# A nanobody against dTDP-4-dehydrorhamnose 3,5-epimerase

A loop tyrosine, with its broad aromatic face, is the most distinctive residue of this site on dTDP-4-dehydrorhamnose 3,5-epimerase, a sugar-modifying enzyme, here from the FCB group. The site also includes a short helical stretch rich in charged side chains.

Target sequence: MDGVRLLELVRVPDSRGSFLELFRMKWLEDLFTDQVQVNCSISRAGVLRGMHYHERQWDLWVPVRGNMNVGLADLRRDSATHGTAVTLRMGGDDPRGLLIPPGVAHGYAALSDIILIYVVNRYYDGTDEFGTAWDDPALGIEWGLKDPLLSERDRDNPGTGW

Starting nanobody: EVQLVESGGGLVQPGGSLRLSCAASGFTVSSYYIAWFRQAPGKEREGVSGILSDEGMTYYADSVKGRFTISSDNAKNTVYLQMNSLRPEDTAVYYCARKLPGGRGLSGEERFGYWGKGTLVTVSS

Structure prediction before any mutation:
């Protein structure tokens, strides 16, 4: 999917636990130049959050504990990958950063209790978050949850409308 | 069936305080982004503050930061705007609105699909 990147991260273990550098502005200095906001999303197994997209914001997702399926859908009409959706497994045992551009709808299904750290390049203003239905048949996303728990807002999202 | 009803407006002296209420029905207010807008006479309507309570997120326009506080009472399905240190330029009709999930390419208030009728706030000596 065009503009979506996976960053390989290095977890350094020892007898007390491990260390993981999650983000350095220099890794993405053309995107993270002014504003940086770091958020933590904690979900119990069975929760689904999404799908959401932005017009201006970039997201870097780093799951640090647990396992989740990530769903992505390219809503960008000018993209070479417009009209495609993908699913990928992510988790704290295989530390990677997922870079998500504006116009790519994203969500996750918590397969276990999870902790997701994500870094965004715009401060929250409430106007740059949009939604599309997680269960739109046109997406073909296999979330891996039979009966997911979603917010009322996420259940109320419109169909994708490629 | 989605409804938003503002209340709490009135006349207040400069430096005073008011609390506006936005009572919601037909949906769970904490699950959606709710914003306050205001329109002064002869001016365009502008965003003031917003809240997405289920995500713990708030927004304030620069002109009101430090003076206004947005909050929600989920048991009453109501959003509040506490307005302190009021100034004459805060005089306006204040509206609450619920954001649409769509709206690619739309601007400002066009991204909001449900609106209250407004409540008048007048700040004058």
């Amino acid at each position: 999917m065009d503009g979506v990147r996976l960053l390989e991260l290095v977890r350094v273990p020892d007898s007390r636990g491990s260390f993981l550098e999650l983000f350095r502005m220099k890794w993405l200095e053309d995107l993270f130049t002014d504003q940086v906001q770091v958020n933590c999303s904690i979900s119990r197994a069975g929760v689904l959050r999404g799908m959401h997209y932005h017009e201006r914001q970039w997201d870097l997702w780093v799951p640090v504990r647990g396992n989740m399926n990530v769903g992505l859908a390219d809503l960008r009409r000018d993209s070479a990958t417009h009209g495609t959706a993908v699913t990928l497994r992510m988790g704290g045992d295989d530390p990677r950063g997922l870079l998500i551009p504006p116009g790519v709808a994203h969500g996750y299904a918590a397969l276990s209790d999870i902790i997701l750290i994500y870094v965004v390049n715009r401060y929250y203003d409430g106007t740059d978050e949009f939604g599309t239905a997680w269960d739109d048949p046109a997406l073909g996303i296999e979330w891996g949850l039979k009966d997911p728990l979603l917010s009322e807002r996420d259940r109320d999202n419109p169909g994708t409308g490629w | 069936e989605v409804q938003l009803v503002e209340s709490g407006g009135g006349l207040v002296q400069p430096g005073g305080s008011l609390r506006l209420s936005c009572a919601a029905s037909g949906f769970t207010v904490s699950s959606y982004y709710i914003a306050w807008f205001r329109q002064a006479p002869g001016k365009e309507r502008e965003g003031v503050s917003g809240i997405l309570s289920d995500e713990g997120m708030t927004y304030y326009a620069d002109s009101v930061k430090g003076r206004f506080t947005i909050s929600s009472d989920n048991a009453k399905n109501t959003v509040y705007l506490q307005m302190n240190s009021l100034r004459p330029e805060d005089t306006a009709v204040y509206y609450c609105a619920r954001k649409l999930p769509g709206g690619r390419g739309l601007s400002g208030e066009e991204r909001f699909g449900y609106w209250g009728k407004g409540t008048l706030v007048t700040v004058s000596s």

The structures are modeled, so every binding effect drawn from them is a prediction rather than a measurement. Residues are numbered sequentially along each chain, without an antibody numbering scheme.

Initially, the binder's CDR1 meets the target's helical residues E152, R153 and D156. The tyrosine, Y124, lies against binder residues Y33 and M57, while CDR3 runs along the target's T127 to G131. Each round makes substitutions in the best binder so far, called the reference.

## Round 1: S31V and P101S

The interface after S31V and P101S is predicted to be much less stable, and both are discarded. In the reference, CDR1's S31 hydrogen-bonds to the backbone of target E152 and R153, while CDR3's P101 pairs its backbone with target G131 and rests against P158. Valine lacks serine's hydroxyl, a plausible cost, but the variant cannot be placed reliably and the two effects are not separated.

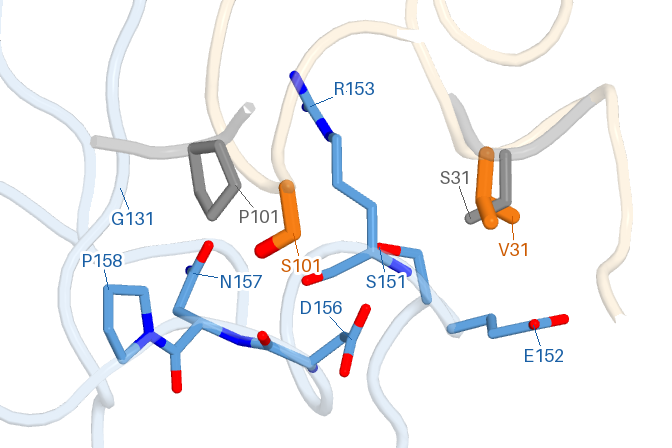
S31V and P101S on the reference's pose near target G131, E152, R153 and P158, with old side chains gray, new ones orange and target residues blue. Here and below, any dashes link polar atoms that lie close in one sampled model; the discussion ignores those that don't recur across predictions.

## Round 2: F27N, Y32H and K99S

For the variant with F27N, Y32H and K99S, we would expect far weaker binding than the reference's. Binder F27 only grazes target E152, but Y32 lies across E152, R153 and D156 and hydrogen-bonds to D156. K99 reaches target G126, T127 and the backbone of E129. All the replacements are smaller and may leave these surfaces uncovered, although no dependable pose emerges to confirm this.

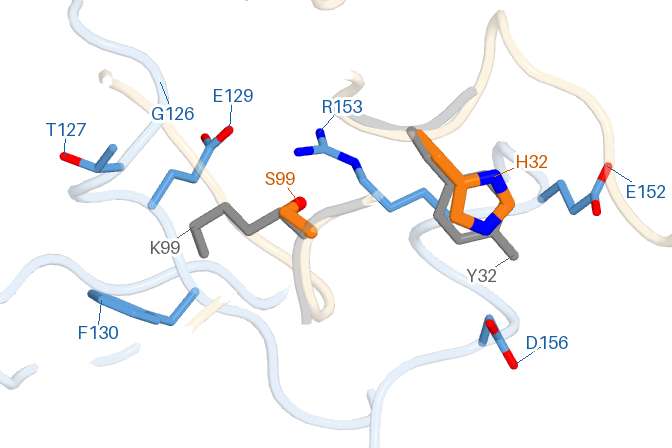
Y32H and K99S on the reference's pose, with target T127, E129, E152, R153 and D156.

## Round 3: T58Y, G103F and R104K

Together, T58Y, G103F and R104K are computed to be strongly unfavorable, leaving the binding geometry uncertain. Binder T58 originally skims target Y124, and G103 skims target E55 and F130, so aromatic rings here may crowd the interface. Lysine keeps the charge of binder R104 but lacks the guanidinium group suited to its hydrogen bond with the backbone of target L75. Any of these could be responsible.

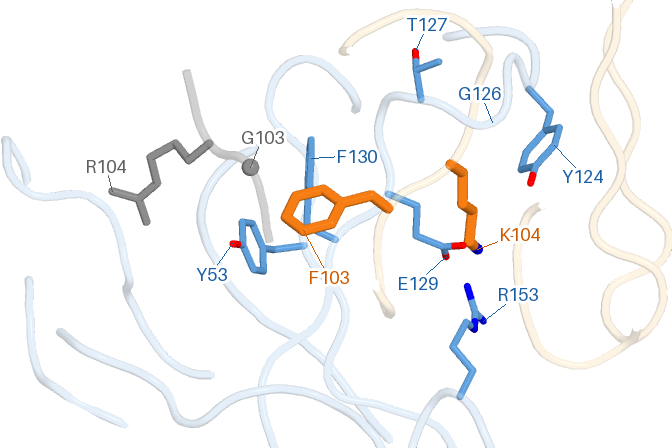
R104K and G103F on the reference's pose, with target Y53, E129 and F130.

## Round 4: Y33F and P101A

Given Y33F and P101A, the variant is expected to fall well short of the reference. Binder Y33 covers target Y124 and G126 and hydrogen-bonds to the backbone of D125. Phenylalanine keeps the ring but drops the hydroxyl, while alanine frees the CDR3 backbone beside target G131. Without a credible model of the complex, neither can be singled out.

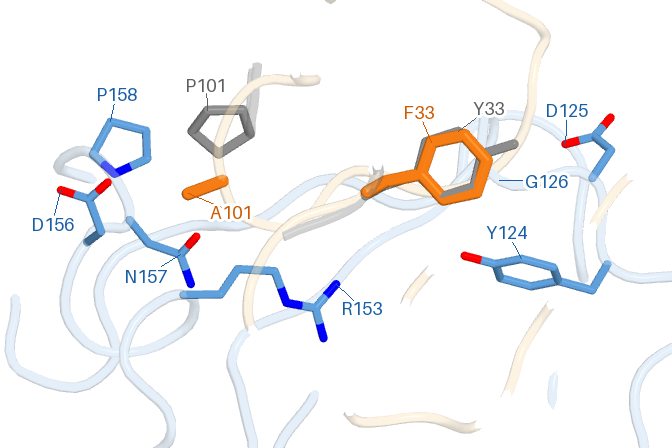
P101A and Y33F on the reference's pose, with target Y124, D125, G126 and P158.

## Round 5: R111P

Predicted binding with R111P holds about level, and the reference is unchanged. In CDR3, R111 forms a salt bridge with target E55, hydrogen-bonds to the backbone of T127 and leans on F130, but also sits near the positive R56. Proline makes no lasting contact, while binder P101 gains one with target N157. Relief of charge repulsion may offset some of the losses, so a well-connected residue can contribute little overall.

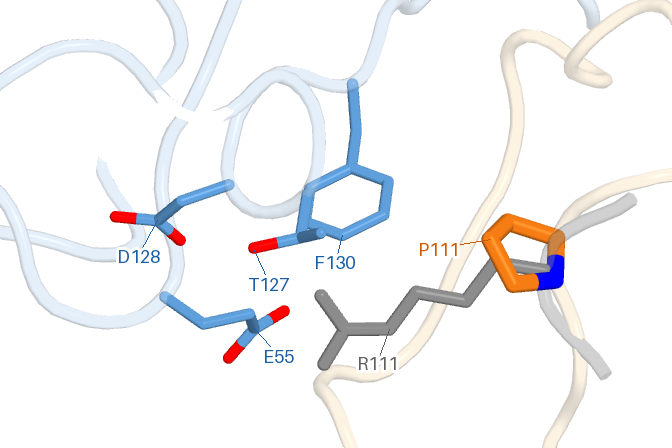
R111P beside target E55, T127 and F130.

## Round 6: K99L

The interface after K99L is predicted to be more stable, and this variant becomes the reference. Leucine gives up lysine's contact with target G126 and its hydrogen bond to the E129 backbone, but stays against T127, which binder F112 now also touches. Binder R111 loses both its salt bridge to target E55 and its proximity to R56. A nonpolar side chain plausibly suits threonine's methyl group and avoids the cost of partly burying a charge.

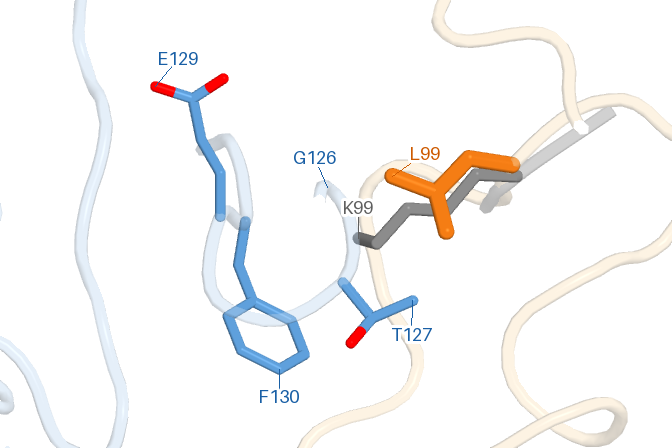
K99L beside target G126, T127, E129 and F130.

## Round 7: M57R

For the M57R variant, we would expect much weaker binding than the reference's. Methionine at this CDR2 position lies against the ring of target Y124, whereas with arginine the binder finds no convincing placement. Arginine can stack on aromatic rings, but here its charge probably costs more to remove from water than the surroundings repay.

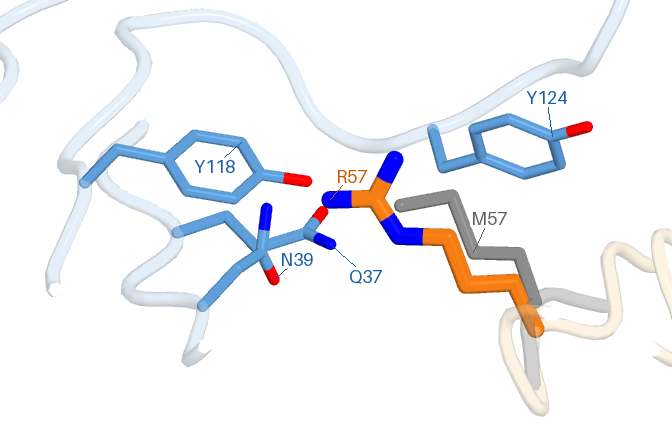
M57R on the reference's pose, with target Q37, N39, Y118 and Y124.

## Round 8: S31L, Y33R and L99I

The combination of S31L, Y33R and L99I is computed to be highly unfavorable, and its pose is unresolved. It removes the hydroxyl facing the target's E152 and R153 backbone, replaces the ring over target Y124 and G126 with a charge, and moves a side-chain branch closer to the backbone beside target T127. Each is a plausible cost, but none is isolated.

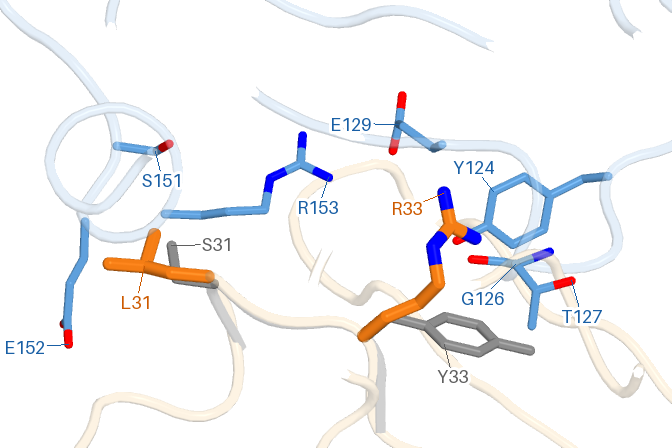
Y33R and S31L on the reference's pose, with target Y124, G126, E152 and R153.

## Round 9: Y59F, L99V and R104Y

Given Y59F, L99V and R104Y, the variant is expected to bind far less well than the reference. Beforehand, binder Y59 touches target D125, L99 touches T127, and R104 lies near the like-charged R77. Tyrosine would remove that repulsion, but any benefit is evidently outweighed. Valine may be too short to reach target T127, though no trustworthy structure is available to check.

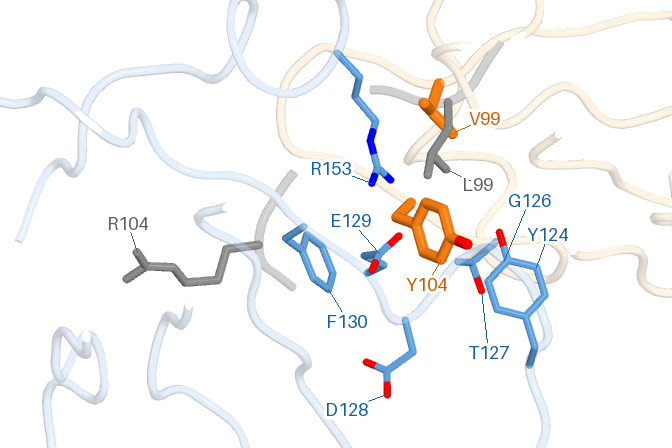
R104Y and L99V on the reference's pose, with target G126, T127, E129 and F130.

## Round 10: M57F

Modeled binding with M57F stays about the same, so methionine is retained. Phenylalanine preserves the contact with target Y124 and adds one with N39, while binder P101 gains target N157. Set beside M57R, this suggests that the position accepts nonpolar side chains of different shapes, without rewarding the extra contact.

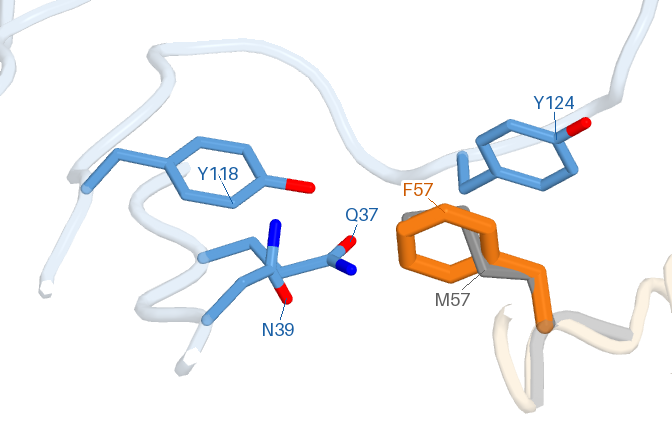
M57F among target Q37, N39, Y118 and Y124.

## Round 11: P101S and L106K

The interface after P101S and L106K is predicted to be more stable, and both are carried forward. Serine keeps the backbone pairing with target G131 and trades proline's contact with P158 for a hydrogen bond to N157. Binder residue 106 only brushes target E55 before and after, although lysine complements its charge. Binder Y33 and Y59 lose their contacts with target D125.

Neither substitution can claim the gain alone. Since serine is acceptable here, S31V becomes the likelier cause of the loss in round 1.

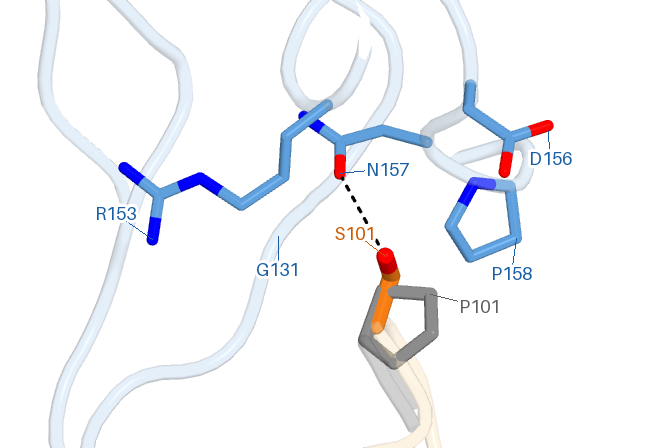
P101S beside target G131, D156, N157 and P158.

## Round 12: Y59W

For the Y59W variant, we would expect binding on par with the reference's, and it is not adopted. Tyrosine and tryptophan at this CDR2 position both make only glancing contact with target Y124. The larger ring apparently finds no additional surface to cover.

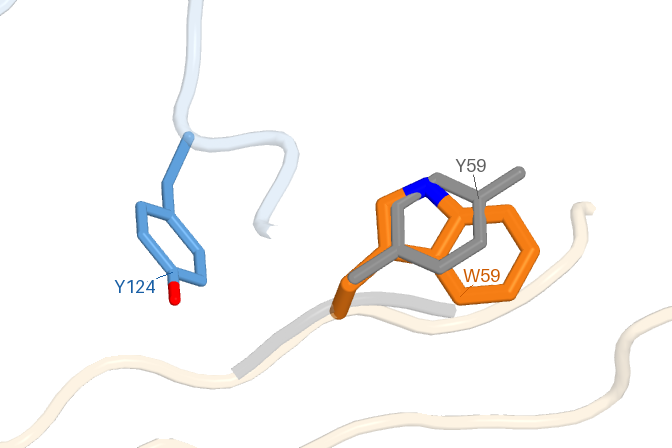
Y59W near target Y124.

## Round 13: I34V, Y59W and G113A

Taken together, I34V, Y59W and G113A are computed to be favorable, giving a new reference. Binder positions 34 and 113 have no persistent target contact before or after, and W59 remains marginal to target Y124.

The changes appear elsewhere. Binder Y32 and S101 settle against target D156, and the backbone pairing with target G131 passes from S101 to G102. Binder L99 loosens from target T127, and G105 loses its hydrogen bond to target E55. Because Y59W alone is neutral, I34V or G113A may act by repositioning the loops, though a joint effect remains possible.

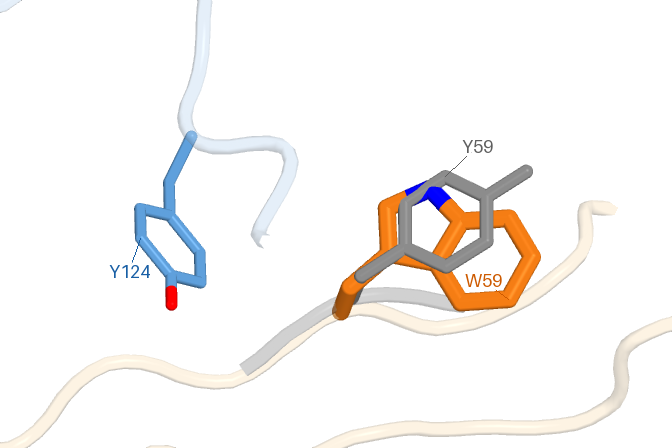
Y59W, one of this round's substitutions, near target Y124.

## Round 14: M57F and L99V

Given M57F and L99V, the variant is expected to trail the reference by a wide margin. Binder F57 still meets target Y124, but valine loses leucine's light touch on target G126, T127 and E129. Binder R104 lets go of the L75 backbone and moves away from R77 on the target, while R111 shifts its hydrogen bond from target T127 to G126. As M57F is neutral in an earlier background, suspicion falls on valine, which may support CDR3 poorly.

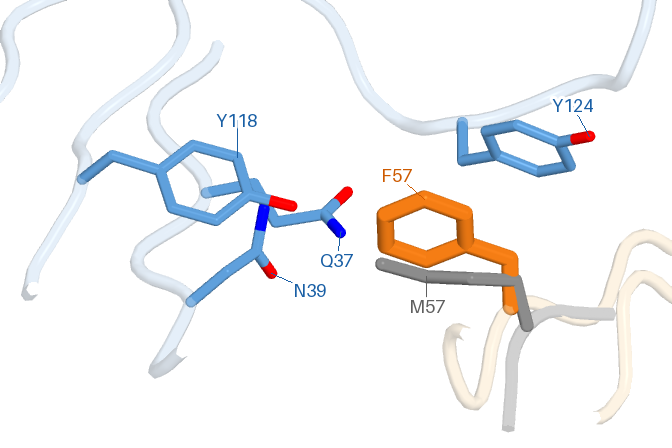
M57F with target Q37, N39, Y118 and Y124.

## Round 15: F27S

Predicted binding with F27S worsens sharply, and the variant has no well-defined pose. Binder F27 scarcely reaches target E152, so its contacts do not explain the loss. A phenylalanine here commonly tucks into the nanobody and braces CDR1. Losing that support would also fit the result of round 2, which includes F27N.

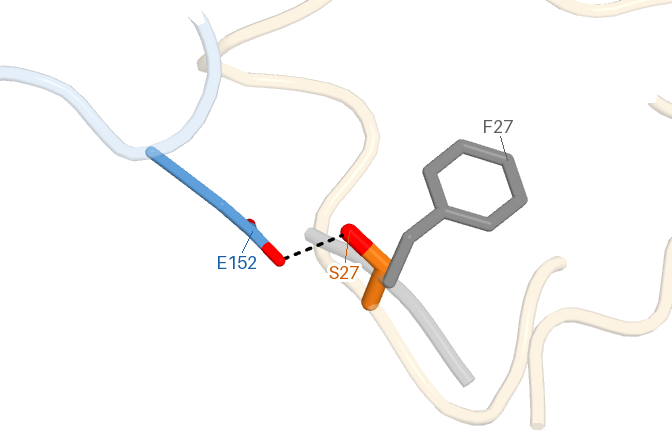
F27S near target E152.

## Round 16: K106W

The interface after K106W is predicted to be far less stable. The CDR3 lysine has only fleeting contact with target F130, and the tryptophan variant cannot be positioned with confidence. Since both leucine and lysine are accommodated here, the bulky, rigid ring may disturb the loop, but the contacts offer little evidence.

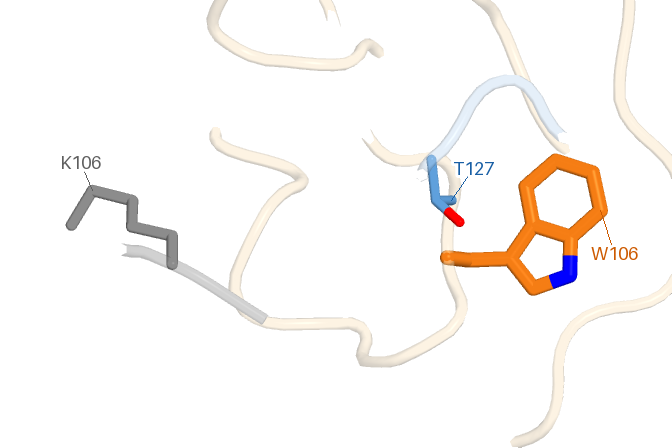
K106W on the reference's pose, near target T127.

## Round 17: S31Y, M57F and R104V

For the variant with S31Y, M57F and R104V, we would expect much weaker binding, and no reliable pose is found. Tyrosine is probably too large to reproduce serine's hydrogen bonds to the target's E152 and R153 backbone. Valine cannot replace arginine's bonds to the backbone of target L75 and T160, although it removes the repulsion with R77. These seem likelier causes than the previously tolerated M57F beside target Y124.

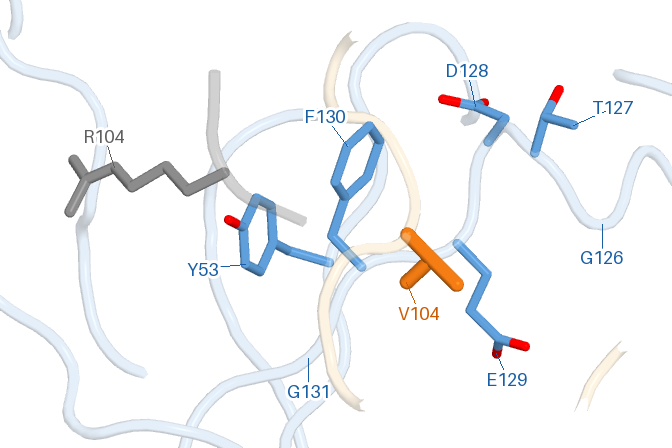
R104V on the reference's pose, with target Y53, E129, F130 and G131.

## Round 18: L99K and S101P

Restoring two starting residues through L99K and S101P is computed to be strongly unfavorable. Lysine hydrogen-bonds to the backbone of target G126 and E129. Proline takes the G131 pairing back from binder G102 and touches target D156, but cannot make serine's hydrogen bond to it.

Binder L52 and W59 gain contacts with target R153 and D125, respectively, while R104 loses target T160 and F112 loses T127. The new contacts apparently fail to compensate, consistent with the preference for leucine in round 6.

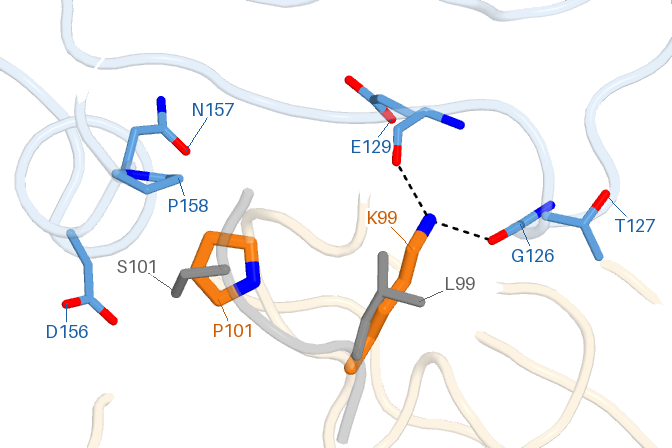
S101P and L99K with target G126, E129, D156 and P158.

## What the target asks of a binder

The best design is the reference from round 13, carrying I34V, Y59W, K99L, P101S, L106K and G113A. Its interface is modeled with confidence, and it is predicted to bind far better than the starting nanobody.

Final nanobody: EVQLVESGGGLVQPGGSLRLSCAASGFTVSSYYVAWFRQAPGKEREGVSGILSDEGMTWYADSVKGRFTISSDNAKNTVYLQMNSLRPEDTAVYYCARLLSGGRGKSGEERFAYWGKGTLVTVSS

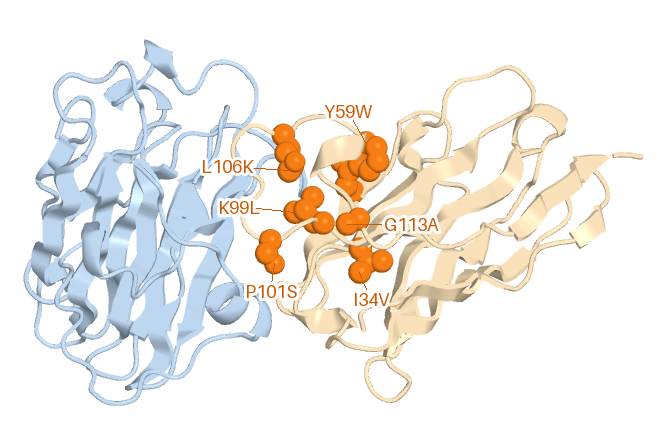
The whole final complex, with the target pale blue, the binder pale orange and the side chains that differ from the start as orange spheres.

At the target's E152, R153 and D156, the predictions favor hydrogen-bonding partners: small hydroxyl residues at binder positions 28, 31 and 101, and tyrosine at 32. Binder E55 adds a salt bridge to R153. Around target Y124 and G126, they favor tyrosine at binder position 33 and a nonpolar methionine or phenylalanine at 57.

In CDR3, the favored arrangement has leucine at 99, F112 against target T127, a backbone hydrogen bond to target G131, and R104 reaching the backbone of target L75 and T160. Binder R111 appears replaceable, at least in the starting design. Support for S31, Y32, Y33 and R104 is less direct, because they change only in combinations.

The clearest predicted liabilities are arginine at binder position 57, tryptophan at 106 and loss of the phenylalanine at 27, with valine at 99 a probable addition. The predictions thus favor preserving the residues that appear to shape the loops, even where they hardly meet the target.